Nanobody substitutions against a Tumebacillus DUF4176 protein

The target is a DUF4176 domain-containing protein from Tumebacillus, of which the sequence here may be a single domain. The site spans a loop near the N-terminus, a strand, and the loop and helix that follow that strand. The binder is a nanobody of 126 residues. All structures and binding effects below are computed, and only experiments could confirm them.

Target: MTQQLETDYLPLGTLVRLHRGTKRLMIYGRCLNKEETGEQFDYVGVPYPEGFINPEKTFVFNHSAIEEIVHLGFTDEEEVIAQELLQRHRKIVLEVPAE

Starting nanobody: QVQLVESGGGLVQAGGSLRLSCAVSGRIFSNYGLGWFRQAPGKEREFVATINWSLRIALYADSVKGRFTISRDTAKNMVFLQMNSLKIEDTALYYCAVTEFKSSRYARRPESVLYWGQGTQVTVSS

Predicted complex (target, then binder):
Amino acid sequence: MTQQLETDYLPLGTLVRLHRGTKRLMIYGRCLNKEETGEQFDYVGVPYPEGFINPEKTFVFNHSAIEEIVHLGFTDEEEVIAQELLQRHRKIVLEVPAE
Amino acid sequence: QVQLVESGGGLVQAGGSLRLSCAVSGRIFSNYGLGWFRQAPGKEREFVATINWSLRIALYADSVKGRFTISRDTAKNMVFLQMNSLKIEDTALYYCAVTEFKSSRYARRPESVLYWGQGTQVTVSS
């Protein structure tokens, strides 16, 4: 059963706030797998305005955890093309069972 | 200059479904959202749903999440609102709207709307 509307990934540079959080995060990566578990996540972000400091101060999260889009990242034709590639990769991963 | 023409409104029984359409003429920029607001008698216009024109990123009012689905067809310059499980409270005049899609909070405000349609009536009866 897959009739739920799927969203595209938010553009890189998008600022978000997560449920029950007050700190804003800037998305700098998307369509990810954690190395240790193989678990797929939609986004990785860093604190705004601090940015990337070290891997321990990065946050992985899924689209459903986002309470607010504070500012949508830059979108142009390159982003639209990149989104199409990301969606193809996402569909392949979701359709192949992980072991 | 953008013009919006809504269609698909009508009378439907509670629990039923309707699909609204909005045909868009004019230039649509990548940072625009296309969506729907509604106004019940005696109330202010309220946000229903919007979708980013360039990307399939949609926002919904809490009152319609899980029941309404917004979509767009950039080739036909159209946006659609599929309304399922309709309630009497959904009765309203539904306006197609173009907004600047910069944040989820701003996109929900009527003040963000750059262009309004004339509206199409949806009436849900018991």
């Amino acid at each position: 059963m897959t009739q739920q509307l799927e969203t595209d990934y938010l553009p890189l540079g998008t600022l978000v706030r997560l449920h029950r959080g007050t700190k804003r995060l800037m998305i700098y990566g998307r369509c990810l797998n954690k190395e240790e578990t193989g678990e797929q996540f939609d986004y990785v972000g860093v604190p705004y305005p601090e940015g990337f400091i070290n891997p321990e101060k990065t946050f992985v999260f899924n689209h459903s955890a986002i309470e607010e889009i504070v500012h949508l990242g830059f979108t142009d034709e390159e982003e639209v093309i990149a989104q199409e590639l990301l969606q193809r990769h996402r569909k392949i991963v979701l359709e192949v069972p992980a072991e | 200059q953008v013009q919006l023409v809504e269609s698909g409104g009508g009378l439907v029984q509670a629990g039923g479904s309707l699909r609204l359409s909005c045909a868009v003429s004019g230039r649509i920029f990548s940072n625009y959202g296309l969506g729907w607001f509604r106004q019940a008698p005696g109330k202010e216009r309220e946000f229903v749903a919007t979708i980013n024109w360039s990307l399939r990123i949609a926002l919904y009012a809490d009152s319609v999440k899980g029941r309404f689905t917004i979509s767009r067809d950039t080739a036909k310059n159209m946006v659609f609102l599929q309304m399922n499980s309709l309630k009497i409270e959904d009765t309203a005049l539904y306006y197609c709207a173009v907004t600047e899609f910069k944040s989820s909070r701003y996109a929900r405000r009527p003040e963000s709307v750059l262009y309004w349609g004339q509206g199409t009536q949806v009436t849900v009866s018991s």

Numbering runs sequentially along each chain and follows no antibody scheme. On the target, the first loop covers Glu6 to Pro11, the strand Glu67 to His71, the second loop Leu72 to Asp76, and the helical part Glu77 to Gln83. Substitutions are always in the nanobody, and each mutant is built on and compared with the working design, the best one so far.

1. In CDR3, serine 103 goes to lysine and arginine 105 to glutamine. Ser103 packs against the target's Val70, while Arg105 forms a salt bridge with its Glu68, close to its like-charged Arg17. With these substitutions, affinity will probably decrease. Both new side chains only graze the strand. Neutral glutamine cannot keep the salt bridge, a plausible cost, though the packing on Val70 is lost too.

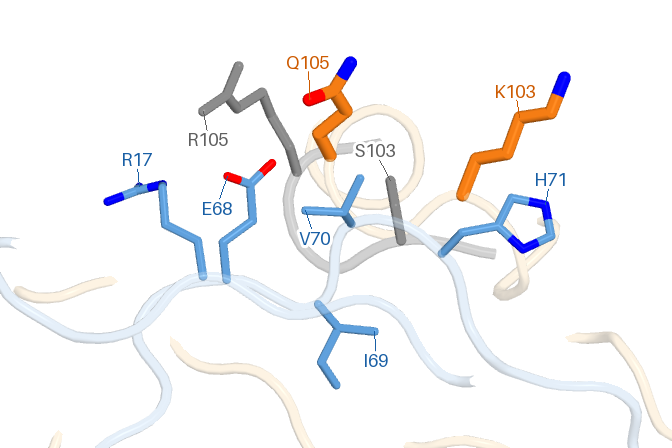
Serine 103 to lysine and arginine 105 to glutamine near the target's Glu68 and Val70, with old side chains gray, new ones orange and target residues blue. In every panel, a dashed line is a polar contact in that particular model; the discussion ignores those that don't recur across predictions.

2. Phenylalanine 101, which rests on the target's Leu72, goes to isoleucine, and arginine 105, the partner of its Glu68, to lysine. Swapping these in is predicted to leave a weaker binder. Lys105 keeps the salt bridge, but Ile101 hardly reaches Leu72. Suspicion therefore falls on the loss of the broad aromatic ring.

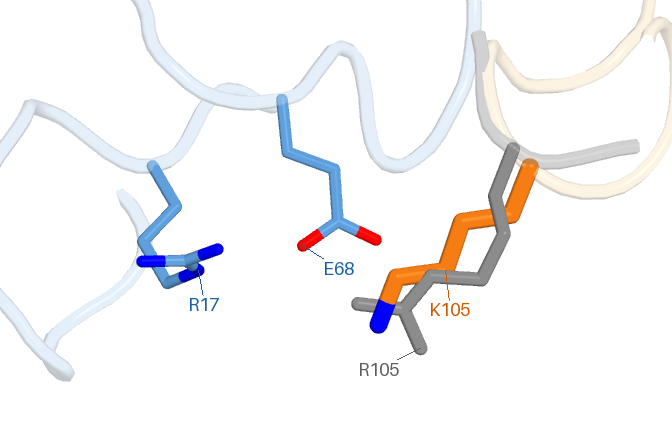
Arginine 105 to lysine, with the target's Arg17 and Glu68.

3. Arginine 56 goes to glycine, isoleucine 57 to glutamate and serine 104 to leucine. Arg56, in CDR2, hydrogen-bonds through its backbone to the target's Thr7 and Asp8, and also packs and pairs its charge with Asp8. Ile57 lies on the target's Leu10, and Ser104 hydrogen-bonds to the backbone of its Ile69. In the prediction, this mutant is far less potent at binding than the working design. No reliable pose emerges, so we can only infer why: glycine removes the side chain that engages Asp8, and glutamate puts a charge where there was hydrophobic packing.

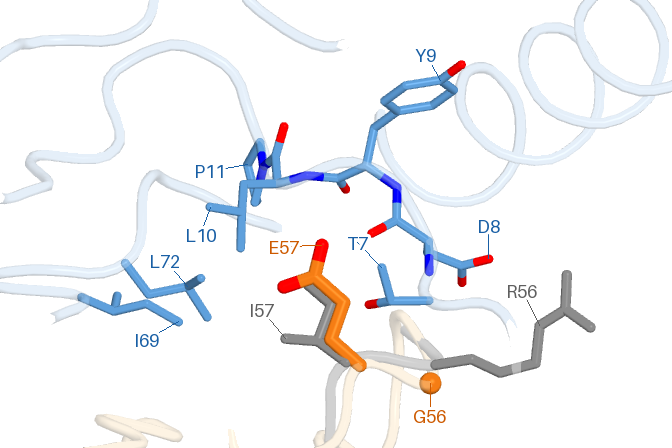
Isoleucine 57 to glutamate and arginine 56 to glycine, laid onto the earlier design's pose, with the target's Thr7, Asp8 and Leu10.

4. Serine 54 goes to phenylalanine, arginine 56 to lysine and phenylalanine 101 to tyrosine. Ser54 brushes the target's Thr75 and Val80, Arg56 holds its Asp8, and Phe101 covers its Leu72. Given these changes, the model expects greatly diminished binding. The placement is again too uncertain to read contacts from. A bulky ring may not fit at 54, or lysine may be a poor stand-in for arginine.

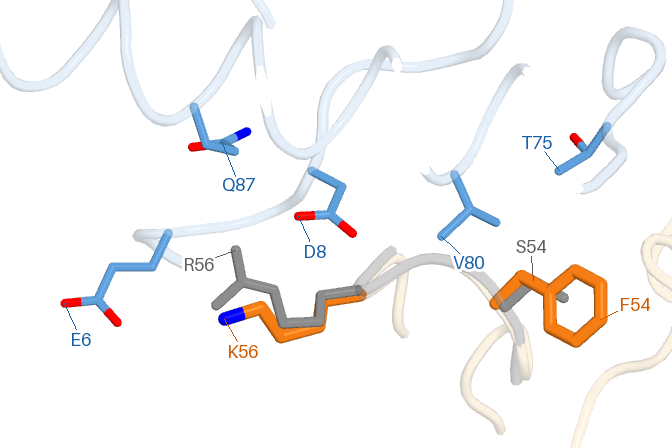
Arginine 56 to lysine and serine 54 to phenylalanine, with the target's Asp8, Thr75 and Val80.

5. Serine 30 goes to valine, serine 54 to aspartate and isoleucine 57 to methionine. Ser30, in CDR1, hydrogen-bonds to the backbone of the target's Thr75, Ser54 sits lightly against the same residue, and Ile57 packs on its Leu10. Relative to the working design, the computed interaction is much weaker. The complex has no trustworthy pose. One possibility is that Asp54 is unwelcome in such an acidic site, but the substitutions cannot be separated.

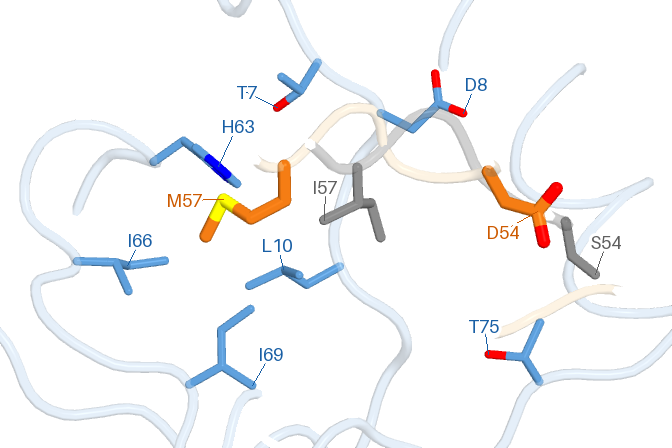
Isoleucine 57 to methionine and serine 54 to aspartate, with the target's Asp8, Leu10 and Thr75.

6. Phenylalanine 29 goes to arginine, leucine 55 to valine and lysine 102 to arginine. Phe29 has no lasting contact, Leu55 nestles among the target's Pro11, Thr75, Val80 and Gln83, and Lys102 makes a main-chain hydrogen bond with its Leu72. Predicted affinity falls. Arg29 makes no lasting contact either, and Arg102 keeps the hydrogen bond, but Val55 only skims the target's Asp8, Glu79 and Gln83. Valine is probably too short to fill the space leucine occupies.

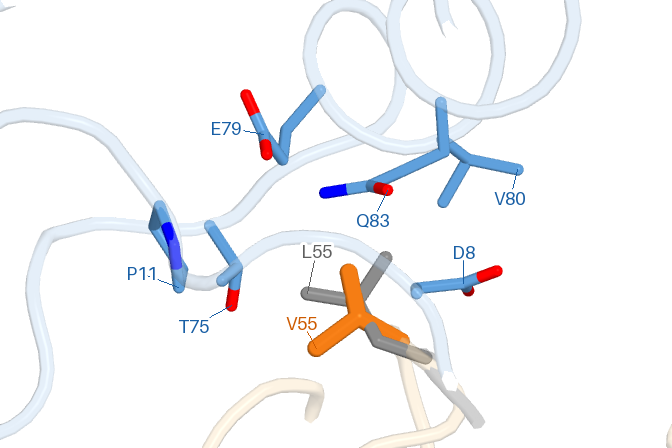
Leucine 55 to valine, with the target's Pro11, Thr75, Val80 and Gln83.

7. Alanine 58, just touching the target's Thr7, goes to methionine, and serine 104, bonded to the backbone of its Ile69, to aspartate. The pair is expected to make a stronger binder, and this mutant becomes the working design. Met58 packs on Thr7, while Asp104 keeps the main-chain bond to Ile69 and packs against both it and the target's Glu68. Added packing at either position could explain the gain, which comes despite placing an acid beside a glutamate.

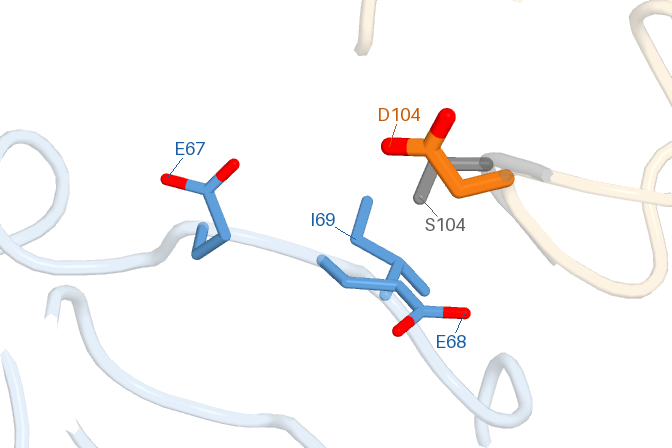
Serine 104 to aspartate, with the target's Glu67, Glu68 and Ile69.

8. Leucine 55 goes to valine, and arginine 56 and arginine 105 each to tyrosine. Leu55 packs on the target's Pro11, Thr75 and Gln83, Arg56 lies against its Asp8, and Arg105 pairs with its Glu68. These substitutions may render the nanobody far less potent at binding, according to the model. Tyr56 preserves the backbone bonds and packing, but Val55 is again loose and Tyr105 has no steady contact. Poorer filling and less positive charge against an acidic surface probably add up.

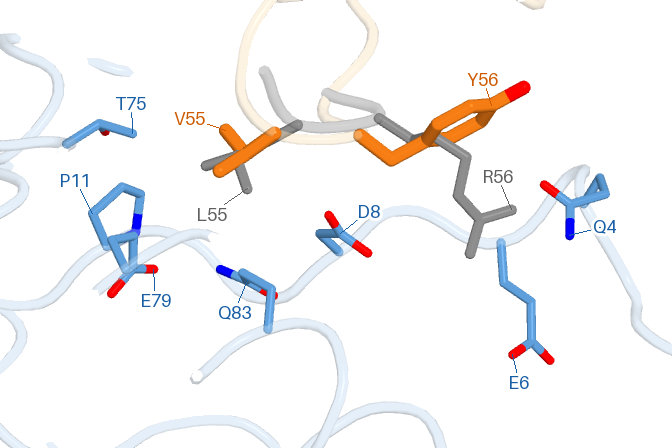
Arginine 56 to tyrosine and leucine 55 to valine, with the target's Asp8, Pro11, Thr75 and Gln83.

9. Methionine 58, on the target's Thr7, goes to leucine, and lysine 102, bonded by its backbone to the target's Leu72, to arginine. Here the model expects diminished binding. Leu58 packs on the target's Glu6 instead. Arg102 retains its bond and the nanobody's Asp104 gains one to the target's Ile69, but Phe101 loses its packing on Leu72. Small shifts in both loops may be responsible.

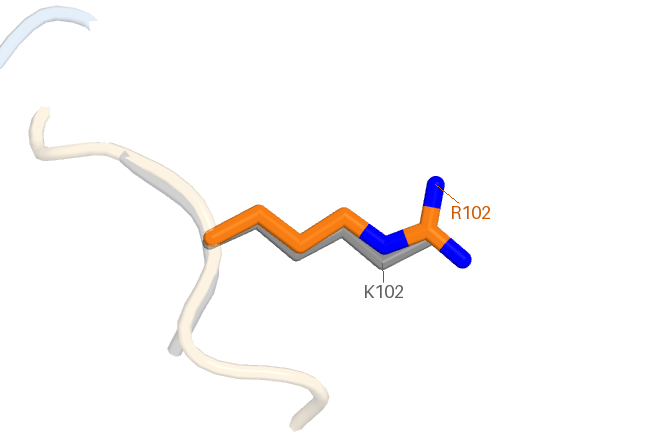
Lysine 102 to arginine, with no target residue near enough to draw.

10. Aspartate 104 goes to threonine and arginine 105 to serine. Asp104 lies along the target's Glu68 and Ile69, and Arg105 forms the salt bridge with Glu68. Relative to the working design, this makes the modelled interaction weaker. Thr104 bonds well to Ile69, and the nanobody's Ser103 regains packing on the target's Val70, but Ser105 scarcely meets Glu68. As in mutant 1, the missing salt bridge is a likely cause.

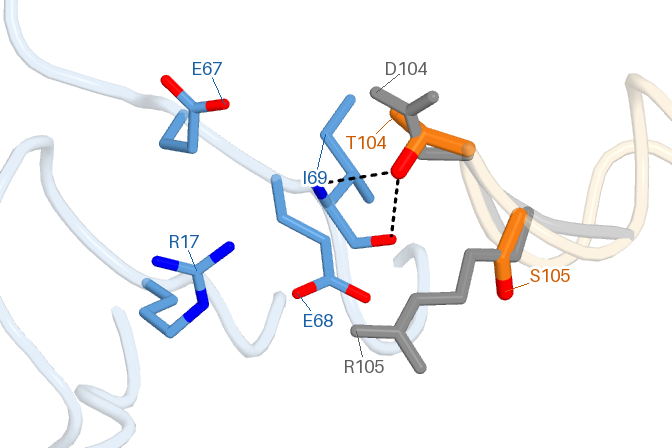
Aspartate 104 to threonine and arginine 105 to serine, with the target's Arg17, Glu68 and Ile69.

11. Asparagine 52, in slight contact with the target's Leu72, goes to aspartate, and arginine 56, on its Asp8, to lysine. Affinity will probably drop steeply. Both new residues make the same contacts as the old, although the nanobody's Phe101 comes off Leu72. That hardly explains so large a loss. A charge beside the hydrophobic Leu72 may be costly, or arginine's guanidinium group may matter more than the contacts suggest.

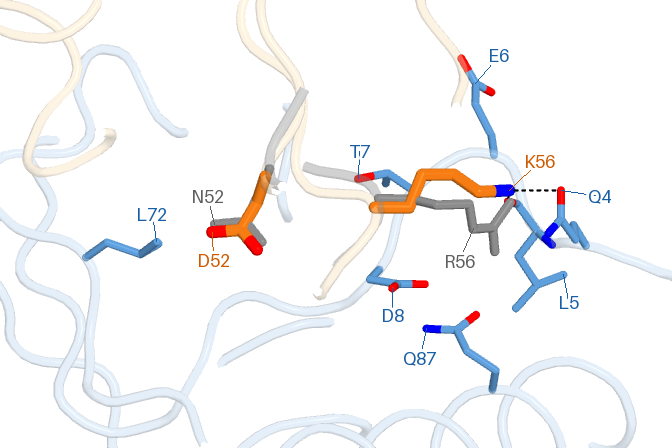
Arginine 56 to lysine and asparagine 52 to aspartate, with the target's Thr7, Asp8 and Leu72.

12. Asparagine 31 goes to serine, leucine 55 to isoleucine and isoleucine 57 to methionine. Asn31 has no stable contact, Leu55 sits on the target's Pro11, Thr75 and Gln83, and Ile57 on its Leu10. Swapping these in leaves a much weaker predicted binder. Ser31 grazes Thr75, Met57 stays on Leu10, and Ile55 trades Thr75 for the target's Asp8. Elsewhere the nanobody gains backbone-directed hydrogen bonds, while its Asp104 stops packing on the target's Glu68. The contacts leave the size of the drop unexplained, but exact side-chain shape in CDR2 may matter.

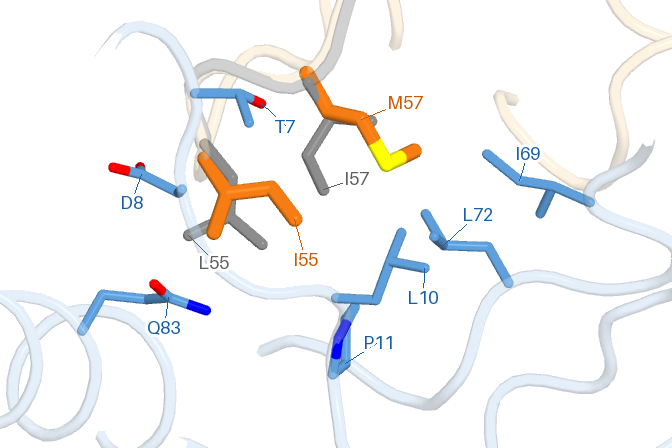
Leucine 55 to isoleucine and isoleucine 57 to methionine, with the target's Asp8, Leu10, Pro11 and Gln83.

13. Phenylalanine 29 goes to arginine, threonine 99 to serine and arginine 109 to asparagine. None of the old residues holds a steady contact with the target. The prediction is a more potent binder, and it takes over as the working design. The new residues make no steady contact either, so any effect is presumably indirect, perhaps through loop conformation. The nanobody's Ser103 now packs on the target's Val70 and its Asp104 adds a hydrogen bond to Ile69, while its Arg105 loses packing on Glu68 but keeps the salt bridge.

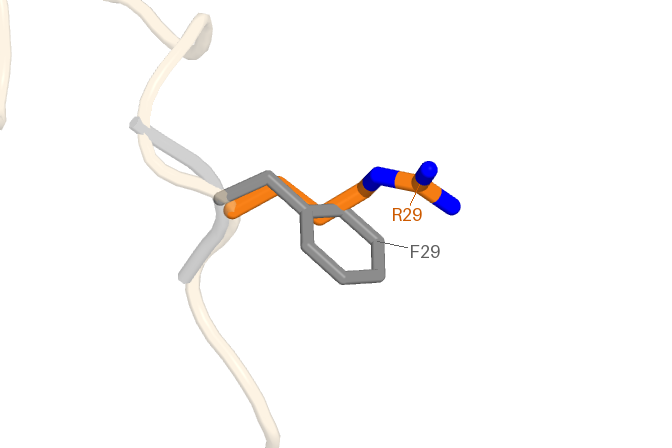
Phenylalanine 29 to arginine, with no target residue close enough to show.

14. Asparagine 52 goes to leucine, arginine 105 to lysine and proline 110 to valine. Asn52 brushes the target's Leu72, Arg105 pairs with its Glu68, and Pro110 has no regular contact. The model expects essentially unaltered binding, and the working design stays. Leu52 packs on Leu72, Lys105 keeps the salt bridge and Val110 remains uninvolved. The nanobody's Asp104 loses its extra bond to the target's Ile69, which may offset the new packing.

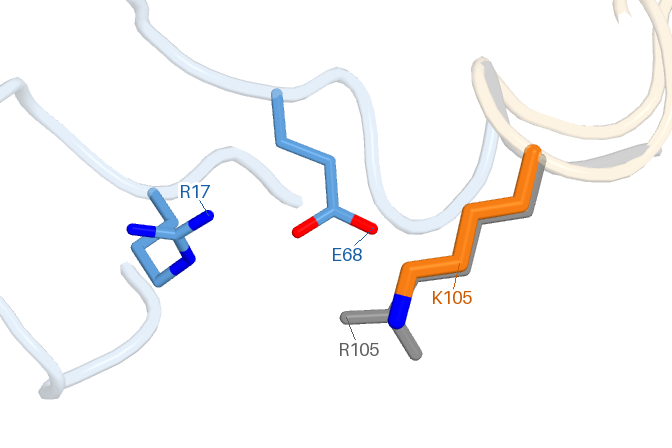
Arginine 105 to lysine, with the target's Arg17 and Glu68.

15. Serine 30 goes to leucine, arginine 105 to lysine and alanine 107 to valine. Ser30 by now only grazes the target's Thr75, Arg105 pairs with its Glu68, and Ala107 has no steady partner. The computed interaction is stronger, so this becomes the working design. Leu30 reaches the target's Asp76 and Glu77, Lys105 preserves the salt bridge, and Val107 finds no partner, while the nanobody's Leu55 loses packing on the target's Val80. Leucine's extra reach is the most visible explanation, though it is not tested alone.

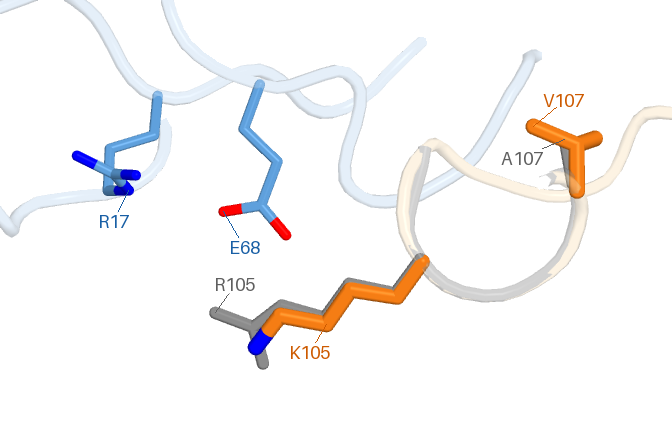
Arginine 105 to lysine and alanine 107 to valine, with the target's Arg17 and Glu68.

16. Asparagine 52, at the edge of the target's Leu72, goes to isoleucine, and isoleucine 57, on its Leu10, to valine. With these substitutions, affinity will probably decrease. Both new residues pack on those same leucines, and the nanobody's Leu30 and Phe101 pick up the target's Val80 and Ile69, respectively. However, its Leu55 comes off Thr75 and its Met58 off Thr7, suggesting that CDR2 seats less well.

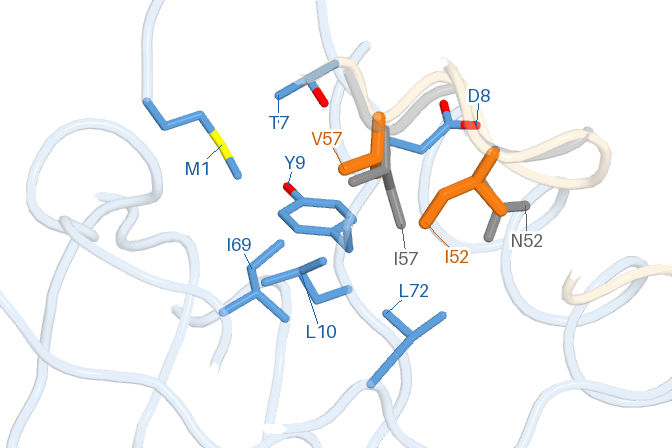
Isoleucine 57 to valine and asparagine 52 to isoleucine, with the target's Thr7, Leu10 and Leu72.

The best design overall is mutant 15, predicted to bind far better than the starting nanobody, with a confidently modelled interface. It carries Met58 and Asp104 from mutant 7, Arg29, Ser99 and Asn109 from mutant 13, and its own Leu30, Lys105 and Val107.

Final nanobody: QVQLVESGGGLVQAGGSLRLSCAVSGRIRLNYGLGWFRQAPGKEREFVATINWSLRIMLYADSVKGRFTISRDTAKNMVFLQMNSLKIEDTALYYCAVSEFKSDKYVRNPESVLYWGQGTQVTVSS

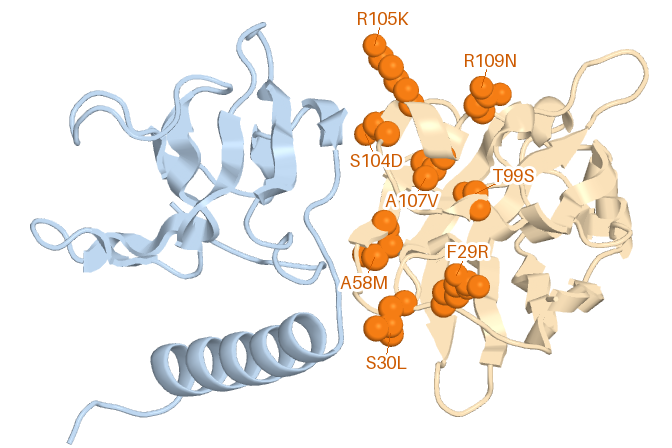
The final complex, with the target pale blue, the nanobody pale orange and side chains that differ from the start as orange spheres.

The predictions favor a binder that holds the target's first loop with CDR2 and its strand with CDR3. In CDR2 they prefer leucine at 55 against the target's Pro11, Thr75 and Gln83, arginine at 56 against Asp8, isoleucine at 57 on Leu10, and methionine at 58 on Thr7. In CDR3 they favor phenylalanine at 101 on the target's Leu72, lysine at 102 and aspartate at 104 with main-chain bonds to Leu72 and Ile69, a small serine at 103 on Val70, and either lysine or arginine at 105 for Glu68. Leucine at 30 extends the interface to the target's Asp76 and Glu77.

Every substitution here comes with others, so these preferences are inferences. With that caution, the predictions argue against replacing the nanobody's Arg56, making even conservative swaps at 55, 57 or 101, putting arginine at 102, introducing acids at 52, 54 or 57, and giving up the positive charge at 105.